Student: The target is immunity protein 26 of a polymorphic toxin system, from Pseudomonadota: MANVRGRGKVGDVVMIDLGNESFGYGRVLLEPTMAFYDLRSREMVAAREVVKAPVLFTIWVLNKAIKSEKWEVIGNLPLEDHLKAEPKFFKQDMLSKKFFIYDDVKNIPATREDCIGLERASVWEANHVEDRLRDHFDDVPNKWVESMKLPEA

The starting nanobody, numbered sequentially along its chain, is: DVQLQESGGGSVQAGGSLTLSCTASGLTYDPNVMGWYRQAPGKERELIATILRSGRTLYKDSVQGRFIITRDNTGDNTKSTVTLQMNRLKPEDTAVYYCNTFIYPTNEETWGQGTRVTVSS

Here is the predicted structure of the unmutated complex.
């Protein structure tokens, strides 16, 4: 798959202005997926240092998010092996309440237990990603994450 | 092909000032990031000052308030010049200073050859 200009290119390292002289960081993966790092800084961190931080979460992001005034591409590096695997996401059918895991091509029937630890198959907007990052670093629950959690058994 | 030419290094007493210059030529796009790194003997190269395409400037805490990065886009569309005004220099600022550019969407990263700054106490 080729990256389009409006979405960014695979391997792009993105600096995100979280306000209050604070920055977070993301990585463009295969469309529509981005990884976000467990890294907050007061200074710009060079792209080659950003990619050494742990990944906090990997989610689908609206393509135009990279054009946000608060998001800036600061480098591009080849993806590390652990980022090349397609992440899995869960869905729950609204009517039947059955669970499915999306693995790039199709929805595969799954149990609730199979979905533990996975993100919901939902597309995030730039400002909601920013909120999630801020909430994480401030050690408070994020309302979007809470609303998308795997329901209790 | 992007080429960087650096100038302005040298020796100065603590408390003094120097201005470094870096001209990027051969540009087909405005650089997303232009900035300065430095490398002191025995240490890793560190990013100290950045100017983004938007004009926003960012500094490492150790140089904030003392160093000023500016960009001049006058003249030729294929060139951009970045300066680093270094004030109130300390012996700890002694290093080789490198200019760096990153150009999007081509993803071309270019480094200068380095210019030495020595600050004597």
């Amino acid at each position: 798959m080729a990256n389009v200009r409006g979405r960014g290119k695979v391997g792009d390292v993105v600096m995100i202005d979280l306000g209050n002289e604070s920055f977070g960081y993301g990585r463009v993966l295969l469309e529509p997926t981005m990884a976000f790092y467990d890294l907050r800084s007061r200074e710009m961190v060079a792209a080659r240092e950003v990619v050494k931080a742990p990944v906090l979460f990997t989610i689908w992001v609206l393509n135009k998010a990279i054009k946000s005034e608060k998001w800036e591409v600061i480098g591009n590096l080849p993806l590390e092996d652990h980022l090349k695997a397609e992440p899995k996401f869960f869905k729950q059918d609204m009517l039947s309440k059955k669970f499915f895991i999306y693995d790039d091509v199709k929805n595969i029937p799954a149990t609730r237990e199979d979905c533990i630890g996975l993100e919901r198959a939902s597309v995030w907007e730039a400002n909601h990603v920013e909120d999630r990052l801020r909430d994480h670093f401030d050690d408070v629950p994020n309302k979007w994450v809470e609303s998308m959690k795997l329901p209790e058994a | 092909d992007v080429q960087l030419q650096e100038s302005g290094g040298g020796s100065v007493q603590a408390g003094g000032s120097l201005t470094l210059s870096c001209t990027a030529s051969g540009l087909t796009y405005d650089p997303n990031v232009m900035g300065w790194y430095r490398q002191a003997p025995g240490k890793e190269r560190e990013l100290i000052a950045t100017i983004l395409r938007s004009g926003r400037t960012l500094y490492k805490d150790s140089v904030q308030g003392r160093f000023i990065i500016t960009r001049d886009n006058t003249g030729d569309n294929t060139k951009s010049t970045v300066t680093l005004q270094m004030n109130r220099l300390k012996p700890e600022d002694t290093a080789v200073y490198y200019c760096n550019t990153f150009i999007y969407p081509t993803n071309e990263e270019t480094w200068g050859q380095g210019t030495r700054v020595t600050v004597s106490s």

Tutor: Every structure and outcome here is computed, with nothing measured in a laboratory.

Student: What happens with the nanobody mutations Leu52 to Phe, Tyr104 to Lys and Asn107 to Ser?

Tutor: They come out far behind the starting design in the prediction. Originally, Leu52 in CDR2 touches the target's Glu72, while in CDR3, Tyr104 hydrogen-bonds to the target's Lys9 and Asp12 and Asn107 rests against its Asn76. The variant has no reliable pose, so its contacts cannot explain the loss. The start remains our reference, the design to beat.

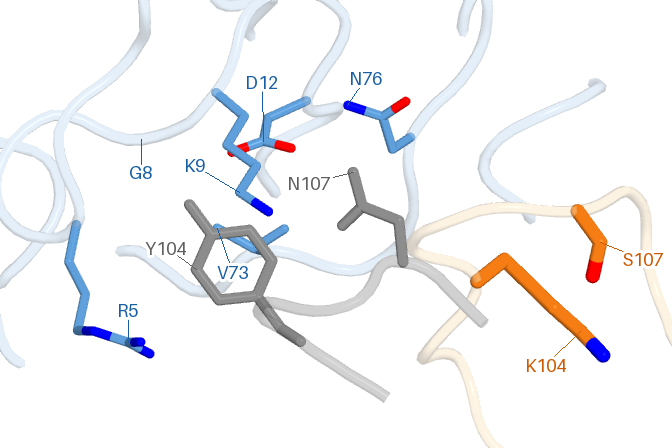
Tyr104 to Lys and Asn107 to Ser on the reference pose, with old side chains gray, new ones orange and target residues, including Lys9, Asp12 and Asn76, blue. In every panel, a dashed line is a polar contact in that particular model; the description keeps to bonds found in a majority of the models.

Student: And Leu52 to Phe, Arg53 to Lys and Pro105 to Ala?

Tutor: This is a better predicted binder and becomes the reference. Phe52 reaches beyond the target's Glu72 to Met15 and Ile74, greasy side chains that plausibly suit a larger ring. Position 53 contributes little either way. Ala105 loses proline's backbone hydrogen bond to the target's Lys9, but Tyr104 and Asn107 each gain a bond to it. In CDR1, Asn32 and Val33 lose their contacts. All three mutations carry forward, sharing the credit.

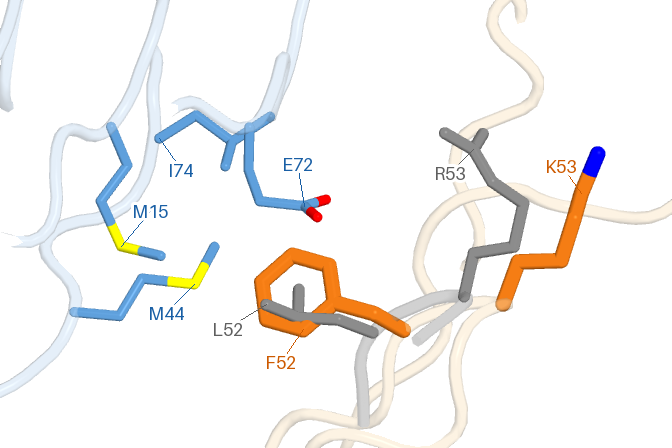
Leu52 to Phe and Arg53 to Lys near target Met15, Glu72 and Ile74.

Student: What about Tyr29 to Lys, Asn107 to Ile and Glu109 to Trp?

Tutor: The prediction puts them far behind, with no dependable pose. Tyr29 in CDR1 has no lasting contact to lose. However, isoleucine cannot reproduce Asn107's hydrogen bonds to the target's Lys9 and Asn76, and tryptophan cannot replace Glu109's salt bridge to its Arg48. Either loss could matter.

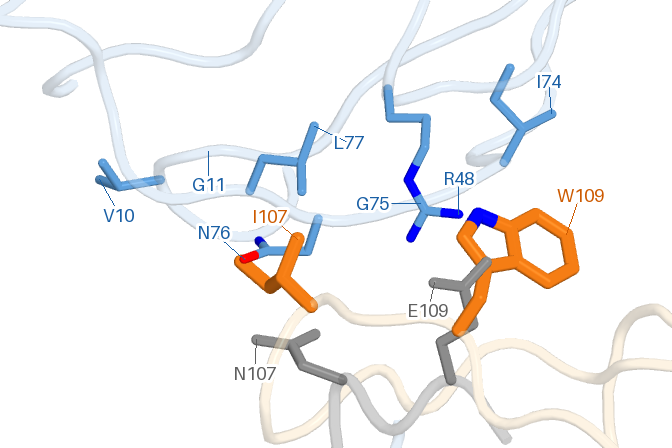
Asn107 to Ile and Glu109 to Trp on the reference pose, near target Arg48 and Asn76.

Student: Suppose CDR3 takes Phe102 to Gly, Tyr104 to Pro and Asn107 to Gly.

Tutor: That makes a much poorer predicted binder. Phe102 normally lies along the target strand from Ile74 to Asn76, with Tyr104 and Asn107 holding its Lys9. None of the replacements keeps a stable contact. The nanobody shifts, gaining contacts around the target's Glu72 to Ile74 but losing some with Met44 and Ala46. The CDR3 side chains probably help fix its orientation.

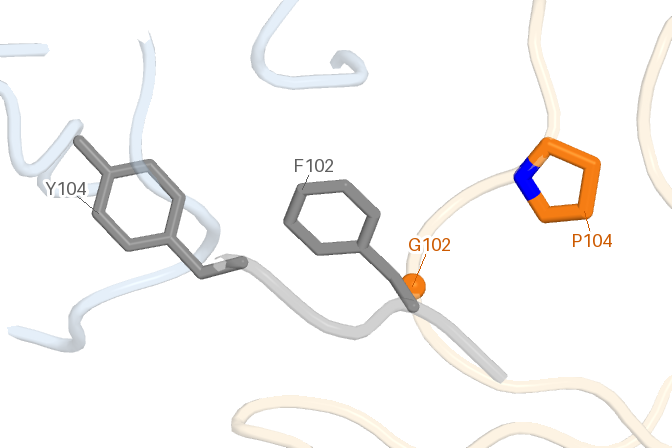
Tyr104 to Pro and Phe102 to Gly, with the old binder laid onto the new pose and no target residue near enough to draw.

Student: How does a step with Asn32 to Asp, Tyr104 to Lys and Asn107 to Ser fare?

Tutor: It comes out ahead in the prediction and is the new reference. Lys104 keeps a backbone bond to the target's Lys9 and contact with Val73, but gives up tyrosine's hold on Val4 and Asp12. Ser107 still touches the target's Asn76 without asparagine's hydrogen bonds, and Ala105 gains a backbone bond to Lys9. Position 32 stays out of contact. These contacts do not readily explain the gain. Lys104 and Ser107 also appear in the first step, so their value seems to depend on the residues at 32, 53 or 105.

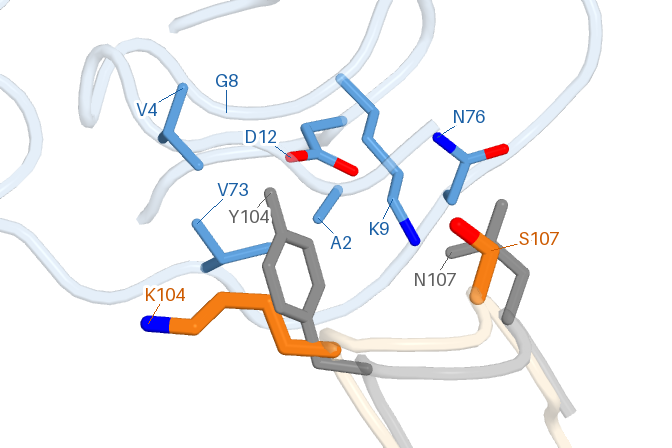
Tyr104 to Lys and Asn107 to Ser near target Lys9, Asp12, Val73 and Asn76.

Student: From there, what of Phe52 to Tyr, Arg56 to Tyr and Ala105 to Arg?

Tutor: Far behind in the prediction, and no trustworthy pose emerges. Replacing Arg56 in CDR2 removes its salt bridge to the target's Asp17. Tyr52 also brings a hydroxyl to a partly greasy patch, and Arg105 puts positive charge near the target's Lys9.

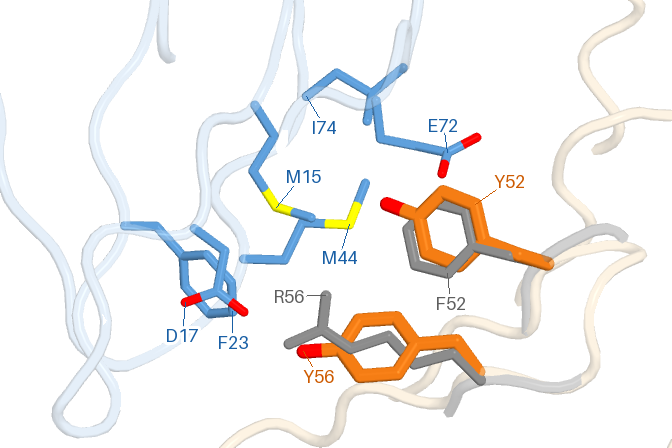
Phe52 to Tyr and Arg56 to Tyr on the reference pose, near target Met15, Asp17 and Ile74.

Student: Next is Phe52 to Val, Tyr59 to Asn and Phe102 to Gln.

Tutor: The result is a far poorer predicted binder whose placement is uncertain. Tyr59 only grazes the target's Glu43, so the rings are likelier to matter. Valine has less reach toward the target's Met15 and Ile74, and glutamine offers no broad nonpolar face to its Val73 to Asn76 strand.

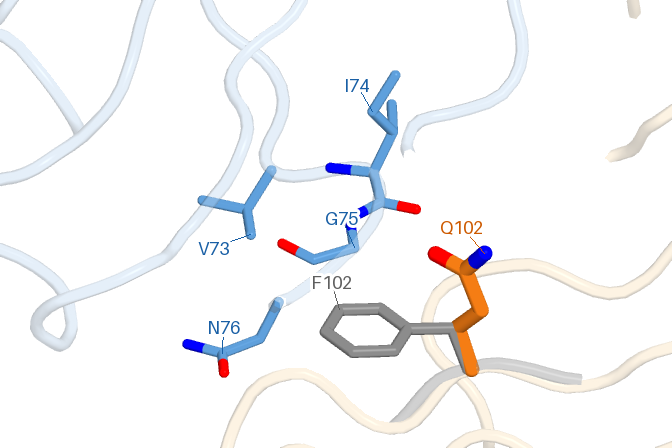
Phe102 to Gln on the reference pose, beside target Val73 through Asn76.

Student: And Phe52 to Trp, Phe102 to Trp and Thr106 to Lys?

Tutor: This set also falls far behind in the prediction, without a convincing pose. Both phenylalanines touch the target's Ile74, and larger rings may crowd that area. Thr106 only brushes the target's Lys9, but a lysine there could repel it.

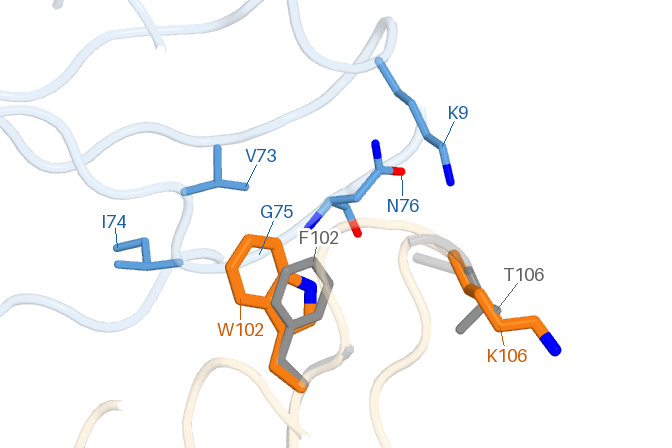
Phe102 to Trp and Thr106 to Lys on the reference pose, near target Lys9 and Ile74.

Student: What do Phe52 to Arg, Arg56 to Tyr and Lys104 to Glu give?

Tutor: A much poorer predicted binder, with no clear docking position. Arg52 might seem suited to the target's Glu72, but it puts charge beside Met15 and Ile74. The salt bridge to the target's Asp17 is again removed, and Glu104 could be repelled by its Asp12.

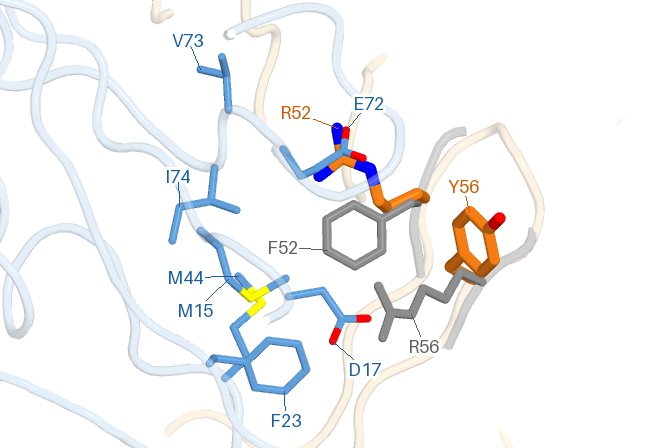
Arg56 to Tyr and Phe52 to Arg on the reference pose, near target Met15, Asp17 and Glu72.

Student: How about Val33 to Pro, Phe52 to Tyr and Ala105 to Gln?

Tutor: In the prediction they trail by a wide margin, and the pose is unresolved. Val33 only skims the target's Val73 and Ile74, though proline could distort CDR1. Ala105 bonds through its backbone, which glutamine could also do. Tyr52 recurs in a losing set, casting suspicion on its hydroxyl without isolating it.

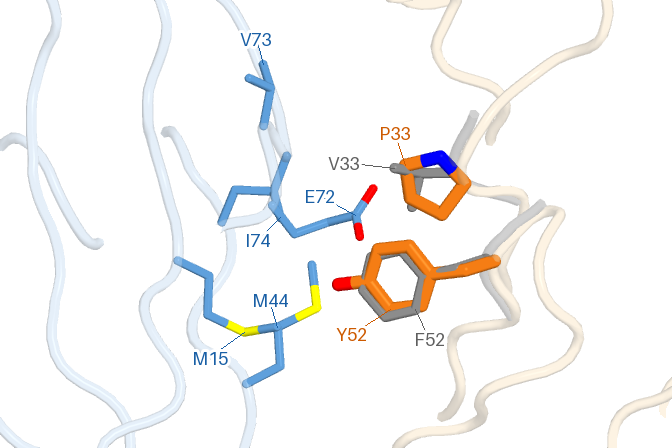
Phe52 to Tyr and Val33 to Pro on the reference pose, near target Met15, Val73 and Ile74.

Student: Take Phe52 to Met, Ala105 to Glu and Glu109 to Asp.

Tutor: That variant comes out behind in the prediction. Glu105 preserves the backbone bond to the target's Lys9, and Asp109 the salt bridge to its Arg48. Met52, however, touches only the target's Glu72, losing Met15 and Ile74. Val33 picks up Ile74 and Arg56 pairs with Glu72, apparently without making up the difference. The missing ring is the likeliest cause.

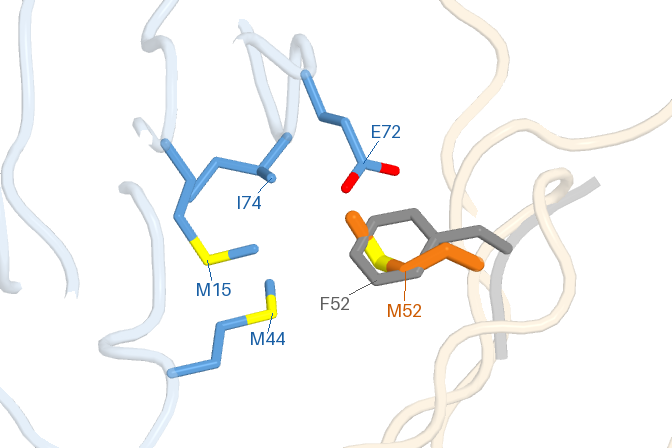
Phe52 to Met near target Met15, Glu72 and Ile74.

Student: And Phe52 to Ile, Phe102 to Glu and Ala105 to Ile?

Tutor: Together they make a far poorer predicted binder that finds no settled pose. Both rings flanking the target's Ile74 are gone. Isoleucine is greasy but shaped differently, and glutamate puts a charge where a nonpolar face meets the strand.

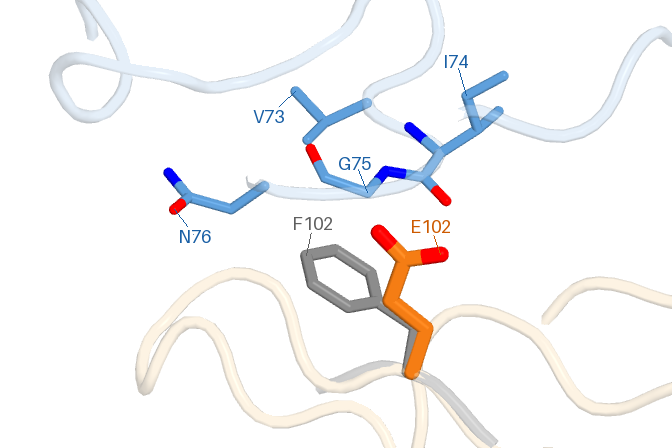
Phe102 to Glu on the reference pose, beside target Val73 through Asn76.

Student: What about Phe52 to Leu, Phe102 to Trp and Ser107 to Leu?

Tutor: They land far behind in the prediction, again lacking a credible pose. In the starting design, Leu52 reaches only the target's Glu72. Here, Trp102 and Leu107 also add bulk near its Asn76, so keeping side chains hydrophobic does not seem sufficient.

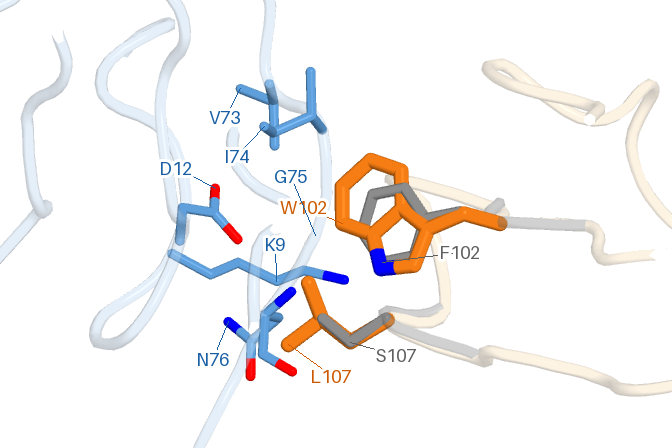
Phe102 to Trp and Ser107 to Leu on the reference pose, near target Ile74 and Asn76.

Student: Now Arg56 to Ser, Tyr59 to Asn and Phe102 to Arg?

Tutor: This is a much poorer predicted binder, too uncertain in position to read new contacts. Serine cannot form the salt bridge with the target's Asp17, and arginine replaces the ring on its strand with a flexible, charged chain. Phe52 alone evidently cannot hold the interface together.

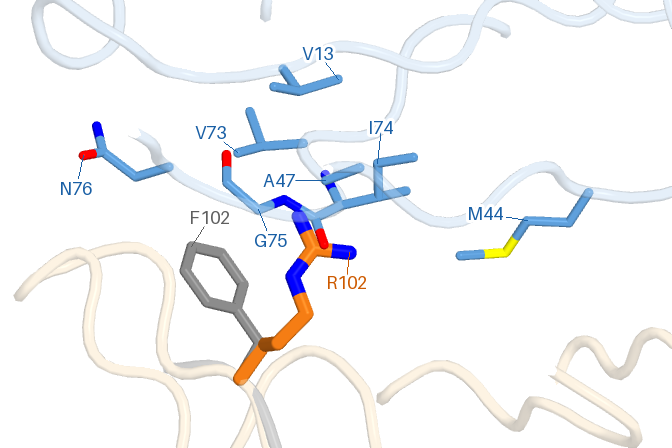
Phe102 to Arg on the reference pose, beside target Val73 through Asn76.

Student: Then Leu58 to Ala, Lys104 to Leu and Ala105 to Gly?

Tutor: The prediction leaves them far behind, with no firm pose. Leu58 in CDR2 nestles against the target's Met15, Phe23 and Met44, a hydrophobic cluster that alanine probably cannot fill. Glycine may also loosen the stretch of CDR3 that bonds to the target's Lys9.

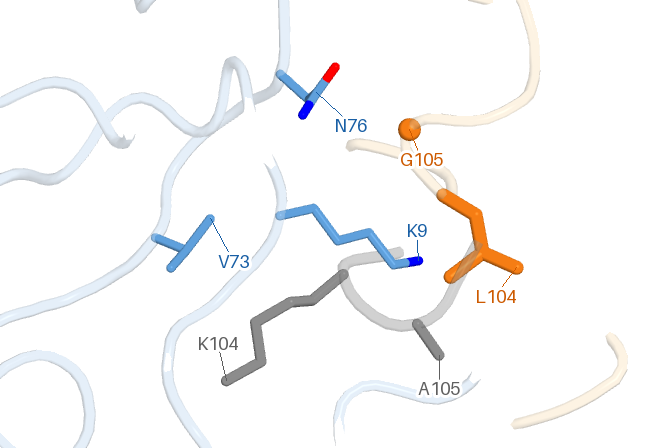
Lys104 to Leu and Ala105 to Gly on the reference pose, near target Lys9 and Val73.

Student: And Leu58 to Val, Lys104 to Ala and Thr106 to Ser?

Tutor: This one is a poorer predicted binder. The shorter Val58 keeps the target's Phe23 and Met44 but misses Met15. Ala104 still touches the target's Val73 but loses the backbone bond to Lys9, which position 106 continues merely to brush. Framework Leu47 also loses the target's Ala46. Several small losses may add up.

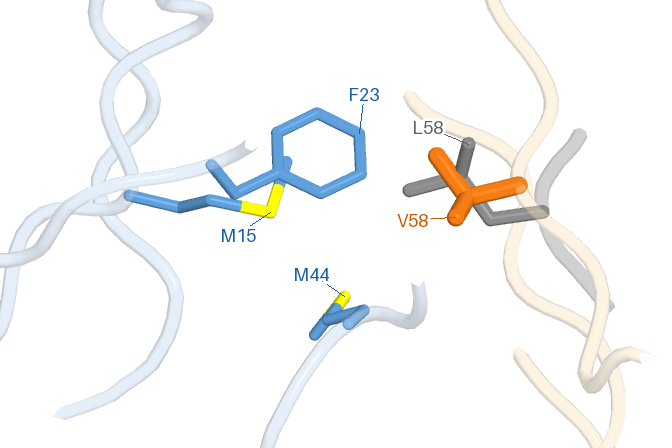
Leu58 to Val near target Met15, Phe23 and Met44.

Student: What happens with Asp32 to Asn, Lys104 to Tyr and Ala105 to Pro?

Tutor: They come out far behind in the prediction, although all three are starting residues. Asn32 regains its hydrogen bond to the backbone of the target's Val73, and Pro105 keeps the backbone bond to Lys9. Tyr104, though, only touches the target's Val73, without bonding to Lys9 or Asp12. That hardly explains so large a drop. As in the first step, Asn32 and Pro105 accompany Phe52 and Ser107, possibly an awkward combination.

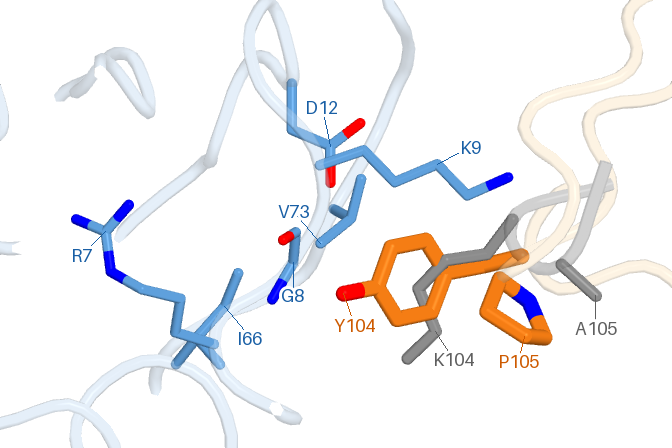
Lys104 to Tyr and Ala105 to Pro near target Lys9, Asp12 and Val73.

Student: And Tyr59 to His, Phe102 to Ser and Ser107 to Asp?

Tutor: A far poorer predicted binder, with no reliable pose. Tyr59 has little contact to lose, but serine is much too small to cover the target's strand as Phe102 does. Asp107 also adds negative charge in the vicinity of the target's Asp12.

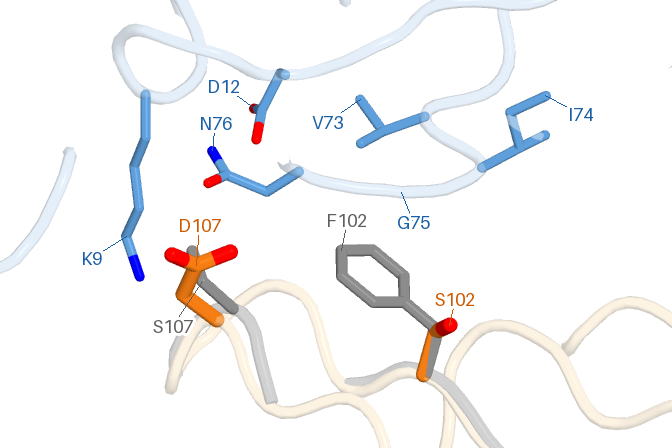
Ser107 to Asp and Phe102 to Ser on the reference pose, near target Asp12, Ile74 and Asn76.

Student: Which design is best overall?

Tutor: The reference from the fifth step, a far better predicted binder than the start, with a confidently modelled interface. It carries Asn32 to Asp, Leu52 to Phe, Arg53 to Lys, Tyr104 to Lys, Pro105 to Ala and Asn107 to Ser: DVQLQESGGGSVQAGGSLTLSCTASGLTYDPDVMGWYRQAPGKERELIATIFKSGRTLYKDSVQGRFIITRDNTGDNTKSTVTLQMNRLKPEDTAVYYCNTFIKATSEETWGQGTRVTVSS

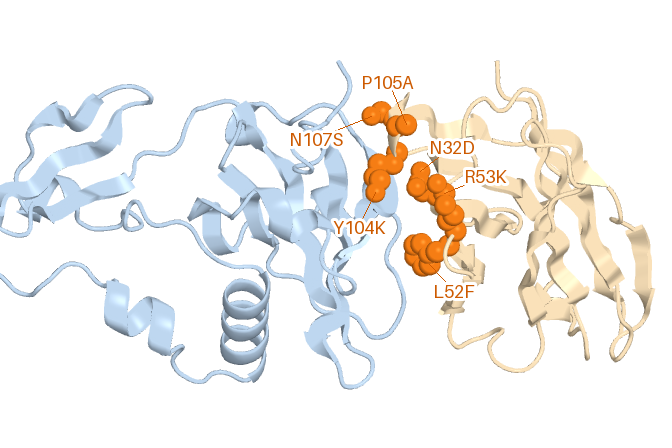
The whole final complex, with the target pale blue, the nanobody pale orange and side chains that differ from the start as orange spheres.

Student: So what does this target want from a binder?

Tutor: The predictions favor a hydrophobic center: Phe52 on the target's Met15, Glu72 and Ile74, Leu58 on its Met15, Phe23 and Met44, and Phe102 along Val73 to Asn76. Nanobody Tyr37, Leu47 and Thr50 extend this over the target's Met44 and Ala46, though they are never varied.

Around that center, they favor matched charges: Arg56 for the target's Asp17 and an acid at 109 for its Arg48. The unchanged framework residues Lys60 and Asp61 pair with the target's Glu43 and Arg42, respectively. In CDR3, the favored arrangement has Lys104 and Ala105 bonding through their backbones to the target's Lys9, with a small Ser107 against its Asn76.

The predictions argue against replacing either phenylalanine, even with another aromatic, shortening Leu58, or removing those salt bridges at 56 and 109. Since the mutations always come in threes, each preference is an inference, and it may change with the surrounding sequence.